How can a small helical protein grip a surface crowded with charges of both signs? The site considered here, on a Tr-type G domain-containing protein from Streptomyces, mixes aspartates, glutamates and arginines with uncharged side chains. Covering a charged group strips away some of its water, a cost that a binder must repay through new interactions.

Target sequence: MSAHPHPVPHLTIGTLGHQGHGKTTLARALSVPRGAGGGPAGPVPGDPVPSPALSGLPRRFRCATDTRRYTVLDPARATDRLDGAVLAVSVLEGVRPGTVEHVALARRIGLAPLVVALTMADEGHDVLTERVEAEVRTLLTAHGHNGETLPAVRVSAGRALAGEPRWRGTIDALLDAVDTYVPLPECERGHPGPRSHAG

Starting minibinder, 79 residues: MTEDEFYEKLELVGASDSRGDQDALFAEMLRALESWSVREARALFKSLYRRAKETGEDPRVFRAIDDFLNRYFESLDRR

Modelled complex:
């Protein structure tokens, strides 16, 4: 048996974006196990349990790729230690004040690895979606992010949760982009120098 | 079609001002993927993003990869 289980790195990512731009629905869609061949690795698809009594507390979701495990904090907060984030922007509305707030927050806390999810893409059309993408990349660049060279994936988290193969596939591809663009945390990239104490 | 061939075509898409030429290149790439599983196609997209990140970070290539990915998943609705 050549496939020995190896520990895979665990990363924490957050969702960013304006209220109503699909952050929580996206986090739920990410938490659905990928592809054929895997049963649920965590809570029921679309969980955690959303509750108005937990309003103001970040939701936690879990997802995985072949090479990494993720905790998704929804929404990201300034006090979180994040390895990267997904910025959700609805193609129906474009950049909104919450978008700007979260891009500025990411810059303030030194959160550099961002991947863009252009949400509700099933309801947009090409011209508007291209305009929203350009607006987002301009905003990111203006705040010191690499807005021109980060992935931006068009998604519909609601249709993905409904099981539509196109939209399920785009959610899986979004997480693949996170795998590529978000570097491993420093403690996961290699071993620190030897410890000074006797082992 | 190899990953190098996909990447060269995506560079041509990024360099082109012609929507018709871009559409023809995308059609050729999508035809090459018809025999591929969705898992294989996702692995290709992952590799293409990695390569774009590592080789000069041309914004036009990043956008071409995004567009290719979107067209691929749209094509699944037609199957």
């Amino acid at each position: 048996m050549s496939a020995h289980p190896h520990p895979v790195p665990h990363l924490t990512i957050g969702t960013l974006g304006h209220q109503g731009h699909g952050k929580t629905t996206l986090a739920r869609a990410l938490s659905v196990p990928r592809g054929a061949g895997g049963g649920p690795a965590g809570p029921v698809p679309g969980d955690p349990v959303p509750s108005p009594a937990l309003s103001g507390l970040p939701r936690r979701f879990r997802c995985a790729t072949d090479t990494r495990r993720y905790t998704v904090l929804d929404p990201a907060r300034a006090t979180d230690r994040l390895d990267g984030a997904v910025l959700a922007v609805s193609v129906l509305e474009g950049v909104r004040p919450g978008t700007v707030e979260h891009v500025a927050l990411a810059r303030r806390i030194g959160l550099a690895p961002l991947v863009v999810a252009l949400t509700m893409a099933d309801e947009g059309h090409d011209v508007l979606t291209e305009r929203v993408e350009a607006e987002v990349r301009t905003l990111l660049t203006a705040h010191g992010h690499n807005g021109e060279t980060l992935p931006a994936v068009r998604v519909s988290a609601g249709r993905a949760l409904a099981g539509e193969p196109r939209w399920r596939g785009t959610i899986d591809a979004l997480l693949d982009a996170v795998d590529t663009y978000v570097p491993l945390p420093e403690c996961e990239r290699g071993h620190p120098g030897p410890r000074s104490h006797a082992g | 079609m190899t990953e190098d061939e996909f990447y060269e075509k995506l560079e041509l898409v990024g360099a082109s001002d012609s929507r018709g030429d871009q559409d023809a290149l995308f059609a050729e790439m999508l035809r090459a993927l018809e025999s591929w599983s969705v898992r294989e196609a996702r692995a290709l997209f992952k590799s293409l993003y990695r390569r774009a990140k590592e080789t000069g970070e041309d914004p036009r290539v990043f956008r071409a990869i995004d567009d290719f990915l979107n067209r691929y998943f749209e094509s699944l609705d037609r199957r």

The binder meets the site mainly through its third and fourth helices. Each round makes a mutation in the current lead, the best design so far, and compares the two. All structures and effects on binding are computed, not measured.

## Round 1: Lys46Tyr

What happens when Lys46Tyr puts an aromatic ring in place of a charge on the binder's third helix?

Result: The mutation is strongly disfavored by the calculation. Binder Lys46 lies against target Asp176 and Asp179, forming a salt bridge with the latter. The variant cannot be placed reliably on the target, so its contacts are unknown, but a neutral ring probably suits this acidic patch poorly. The starting design remains the current lead.

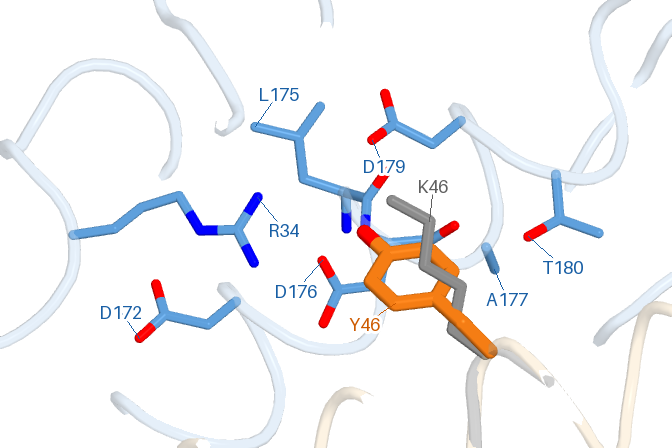
Lys46Tyr is laid onto the earlier pose near target Asp176 and Asp179, with the old side chain gray, the new one orange and target residues blue. Throughout, dashed lines are the polar contacts of just the one model drawn; the text counts only contacts that most of the models share.

## Round 2: Lys53Leu

How does Lys53Leu, about two turns farther along the same helix, compare?

Result: It is predicted to strengthen binding and joins the current lead. Binder Lys53 touches target Tyr181, whereas leucine rests against both Thr180 and Tyr181. A branched hydrocarbon plausibly fits the threonine methyl group and tyrosine ring without bringing along a charge that needs water.

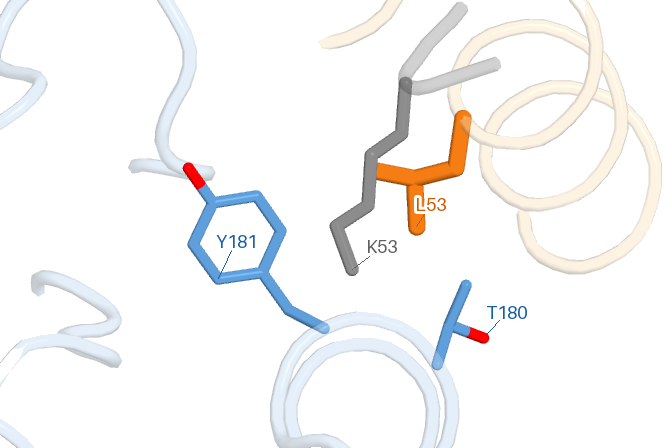
Lys53Leu is shown beside target Thr180 and Tyr181.

## Round 3: Lys46Met

Methionine is long and flexible like lysine, but neutral, so what does Lys46Met do?

Result: Binding is predicted to weaken greatly, and the binder keeps Lys46. Methionine contacts target Asp176 and Ala177, but the salt bridge to Asp179 disappears and the binder shifts position. Two very different neutral replacements have now fared badly, which suggests that the positive charge matters.

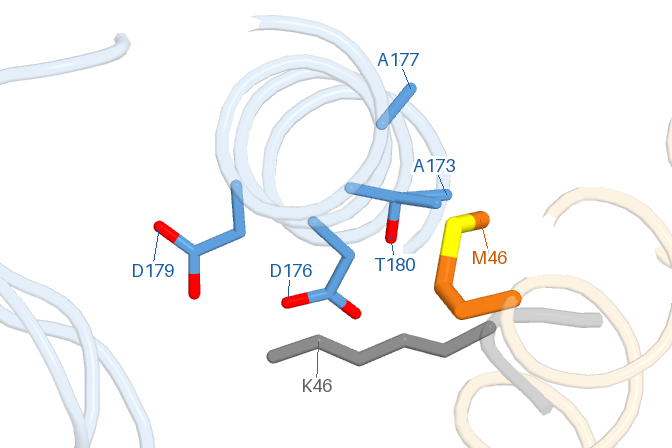
Lys46Met appears with target Asp176, Ala177 and Asp179.

## Round 4: Arg42Lys

What follows when Arg42Lys exchanges one positive side chain for another on the third helix?

Result: The calculation disfavors this by a wide margin, so it is dropped. Binder Arg42 lies across target Asp172 and Ala173 and pairs with Asp176, despite the nearby positive charge of target Arg34. No dependable bound arrangement emerges for the lysine variant. Arginine's longer reach and flat guanidinium group, which can donate several hydrogen bonds, may supply something that charge alone cannot.

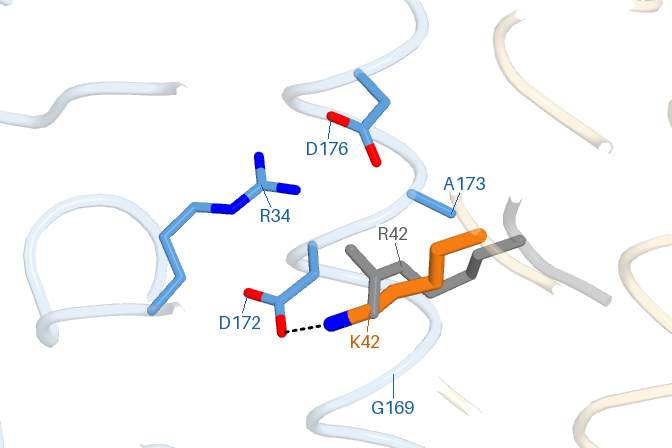
Arg42Lys is drawn among target Arg34, Asp172, Ala173 and Asp176.

## Round 5: Asn70Lys

On the fourth helix, what is the effect of adding a charge through Asn70Lys?

Result: The mutation is predicted to weaken binding and is not kept. Binder Asn70 sits against target Arg154 and hydrogen-bonds to its backbone. Lysine gains a salt bridge to target Asp126, but loses that hydrogen bond and brings its charge close to Arg154. The new pairing apparently does not cover these costs.

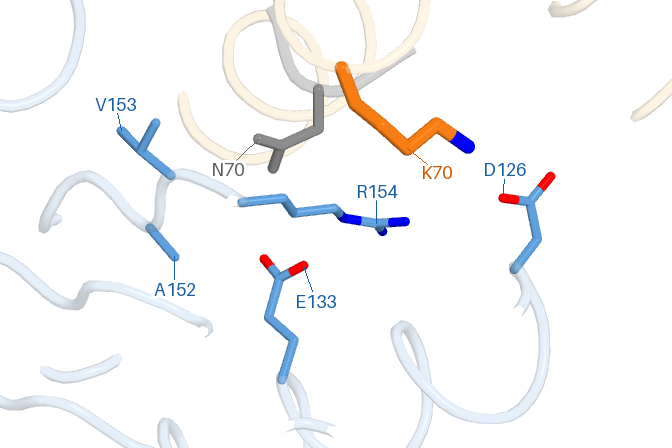
Asn70Lys is shown with target Asp126 and Arg154.

## Round 6: Arg42Tyr

How does the binder respond to Arg42Tyr, which offers a flat but uncharged side chain?

Result: Predicted binding falls sharply, leaving the current lead unchanged. The variant's placement is too uncertain to describe contacts. Tyrosine cannot reproduce the salt bridge from binder Arg42 to target Asp176, and together with the lysine result, this suggests that both charge and geometry count.

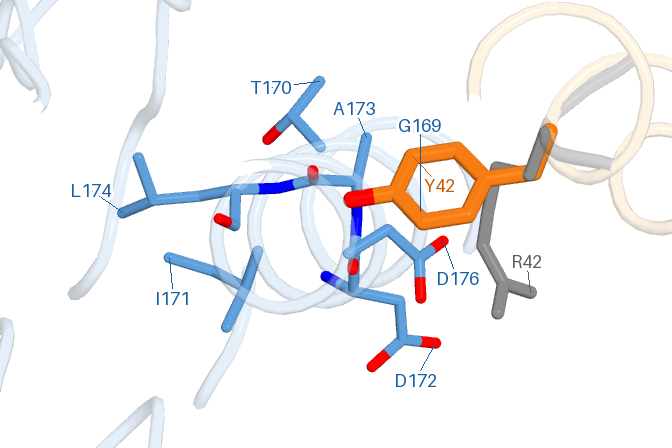
Arg42Tyr is overlaid on the earlier pose near target Asp172, Ala173 and Asp176.

## Round 7: Ser47Ala

What comes of Ser47Ala, which removes a hydroxyl group from the third helix?

Result: Alanine is favored by the calculation and is carried forward alongside Lys53Leu. Neither side chain makes a lasting contact with the target, so contacts do not explain the gain. One possibility is that alanine, a better helix former than serine, steadies the helix bearing binder Arg42 and Lys46.

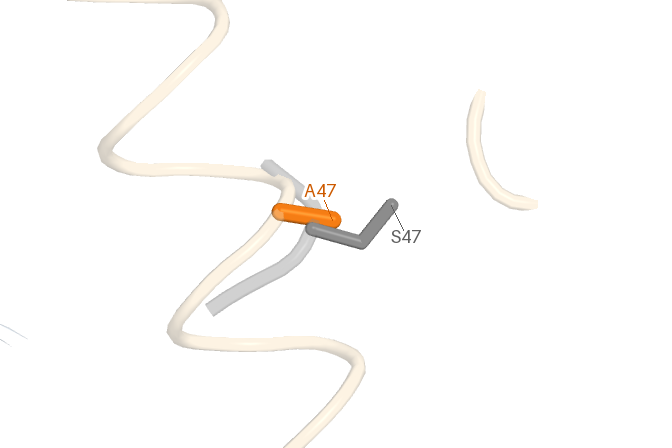
Ser47Ala is shown with no target residue close enough to draw.

## Round 8: Asp66Ala

Where does Asp66Ala rank, with an acid on the fourth helix trimmed to a methyl group?

Result: Predicted binding is essentially unchanged, and the current lead retains Asp66. This binder aspartate pairs with target Arg137 and hydrogen-bonds to the Ala152 backbone, but also sits near negatively charged Glu133. Alanine only grazes Glu133 and Ala152. Elsewhere, binder Tyr49 gains contacts with target Thr149 and Tyr181, while some other packing is lost. These changes, with relief from repulsion, may offset the missing bonds.

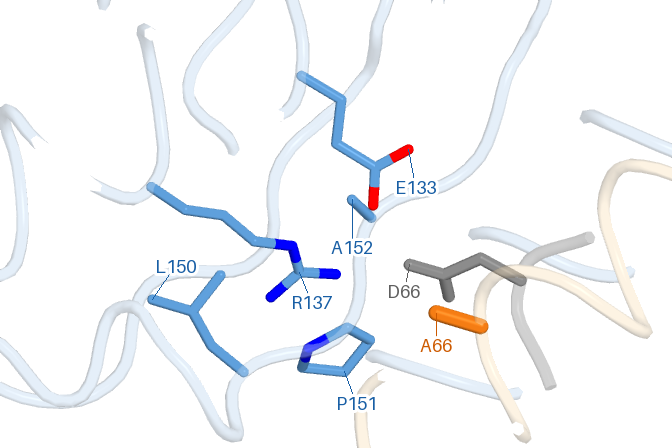
Asp66Ala appears near target Glu133, Arg137 and Ala152.

## Round 9: Asn70Met

What if Asn70Met replaces the short amide with a longer, nonpolar side chain?

Result: The calculation disfavors methionine, so asparagine stays. In this comparison both simply rest against target Arg154, and the contacts offer no clear explanation. Since lysine also fares worse, a compact polar group may suit this stretch of target strand better than a long chain.

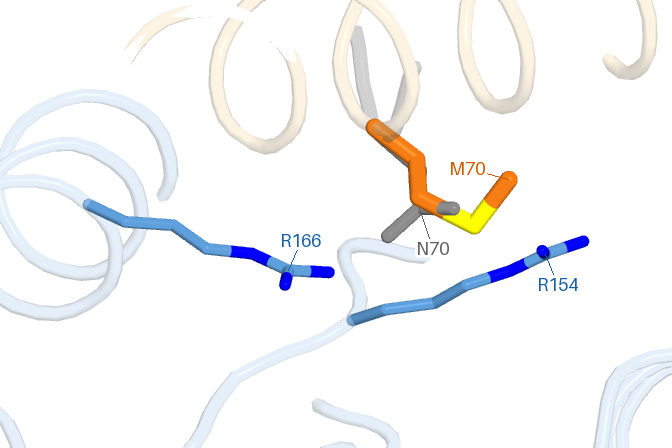
Asn70Met is drawn with target Arg154 and Arg166.

## Round 10: Tyr49His

How does Tyr49His, a change to a smaller ring on the third helix, affect the design?

Result: Histidine is predicted to strengthen binding and enters the current lead. Binder Tyr49 contacts target Pro151 and Ala177, whereas His49 leans on Tyr181. Other binder residues adjust: Arg42 adds a salt bridge to target Asp172, Asp66 meets target Pro151, and Asn70 hydrogen-bonds to the backbone of target Ala152. Some packing by binder Arg42, Arg50 and Phe62 is lost, but the smaller ring may let both helices settle into better polar contacts.

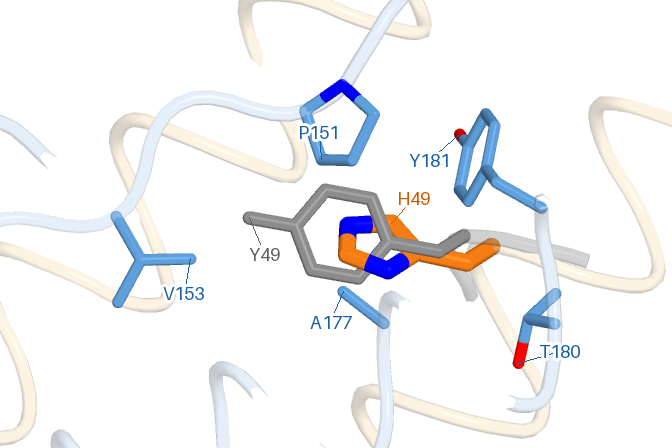
Tyr49His is shown among target Pro151, Ala177 and Tyr181.

## Round 11: Arg42Lys

With Ala47 and His49 now in the binder, how does Arg42Lys fare?

Result: Once again it is heavily disfavored by the calculation, and arginine is retained. Binder Arg42 now bridges both target Asp172 and Asp176, while lysine pairs only with Asp172. Binder Lys46 picks up a salt bridge to Asp176, apparently without making up the loss. This supports the idea that arginine's broad charged end suits these neighboring acids.

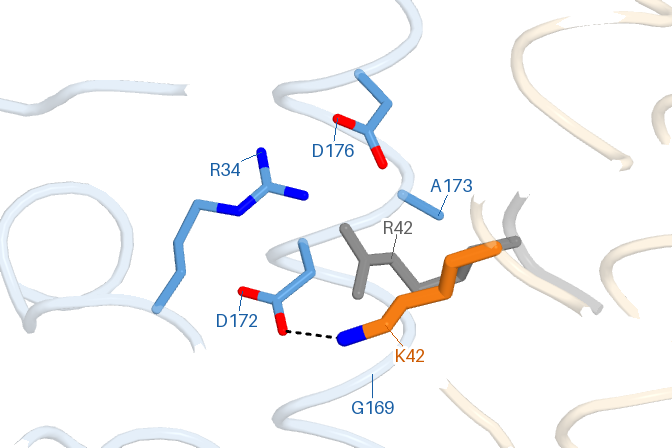
Arg42Lys appears beside target Asp172 and Asp176.

## Round 12: His49Ile

What does His49Ile do by trading the ring for a branched hydrocarbon?

Result: A large weakening of binding is predicted, so histidine remains. Isoleucine touches target Ala177 and Thr180 instead of Tyr181. Some packing is gained elsewhere, but binder Arg19, Pro59 and Asp66 lose contacts with target Glu130, Thr149 and Pro151, respectively. As histidine outranks both tyrosine and isoleucine, its particular shape and polarity seem more useful than hydrophobic bulk.

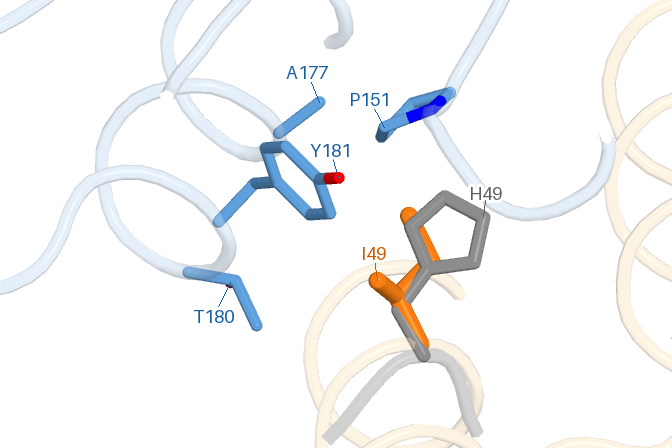
His49Ile is drawn with target Ala177, Thr180 and Tyr181.

## Round 13: Phe26Tyr

On the second helix, what is the effect of adding a hydroxyl group through Phe26Tyr?

Result: The calculation rates the two designs about equally, and the binder keeps Phe26. Neither ring engages the target consistently, which probably leaves the hydroxyl little chance to influence the interface.

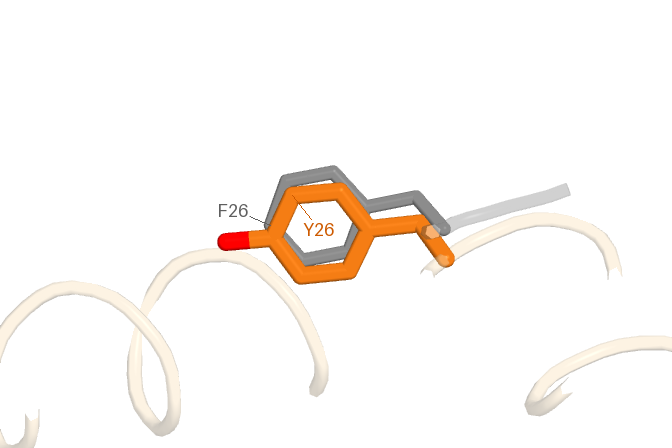
Phe26Tyr is shown without target residues, as none lies near enough.

## Round 14: Arg19His

How does Arg19His, placing a shorter, mostly neutral side chain on the second helix, compare?

Result: There is no appreciable change in predicted binding, and the current lead stands. Binder Arg19 forms a salt bridge with target Glu130, while histidine has no persistent partner on the target. That bridge may contribute little, as is common when water competes for both charges.

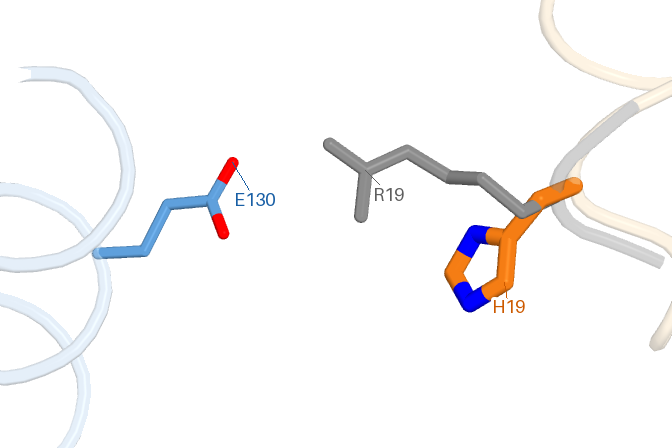
Arg19His appears with target Glu130.

## Round 15: Leu53Lys

What happens when Leu53Lys restores the starting residue in this altered third helix?

Result: The reversal is predicted to weaken binding, so leucine is kept. Lysine still touches target Tyr181 but loses Thr180. The salt bridge from binder Arg19 to target Glu130 also disappears, as does the hydrogen bond from binder Asn70 to target Ala152. Comparisons in both directions thus point toward nonpolar packing at this position.

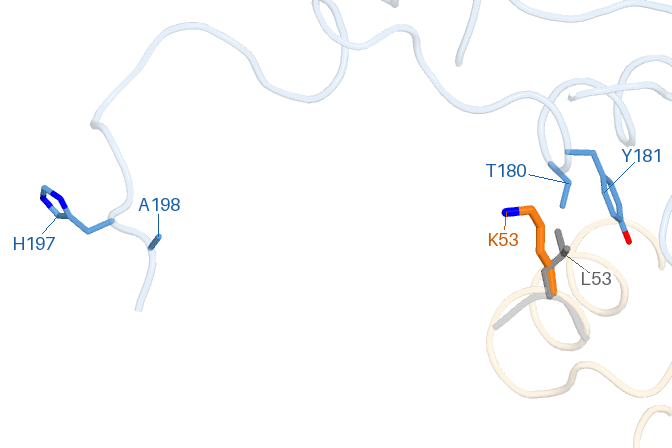
Leu53Lys is shown near target Thr180 and Tyr181.

## What the predictions favor

The best design of the series carries Ser47Ala+Tyr49His+Lys53Leu. The calculation favors it greatly over the start and models its interface with confidence.

Final sequence: MTEDEFYEKLELVGASDSRGDQDALFAEMLRALESWSVREARALFKALHRRALETGEDPRVFRAIDDFLNRYFESLDRR

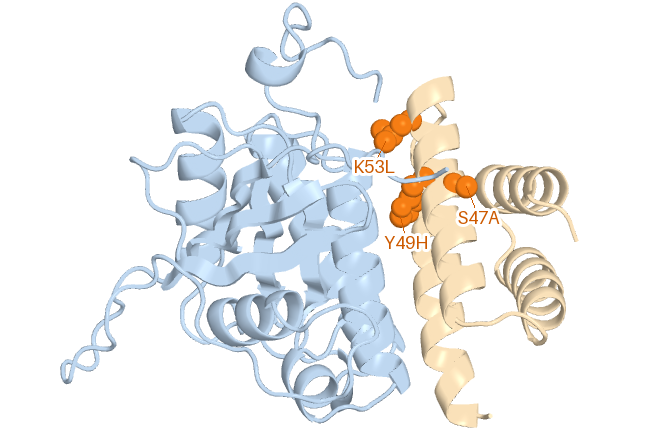
The final complex shows the target in pale blue and the binder in pale orange, with the side chains of Ser47Ala+Tyr49His+Lys53Leu as orange spheres.

On the binder's third helix, the predictions favor arginine at position 42 to span target Asp172 and Asp176, and lysine at 46 to pair with target Asp179. Farther along, they favor histidine at 49 against target Tyr181 and leucine at 53 against target Thr180 and Tyr181. Alanine is preferred to serine at 47, despite making no steady contact.

On the fourth helix, asparagine is favored at 70, where it hydrogen-bonds to the backbone of target Ala152 and Arg154. Binder Phe62 and Phe73 add packing, while binder Arg63 and Asp77 pair with target Glu148 and Arg166, respectively, although no round tests these residues. The salt bridges from binder positions 19 and 66 can each be given up with little predicted effect.

The changes to avoid, according to the predictions, are neutral replacements at binder positions 42 and 46, even the similarly charged lysine at 42, isoleucine at 49, lysine at 53 and long side chains at 70. This target appears to want well-shaped positive groups facing its aspartate cluster, with compact, uncharged packing beside them.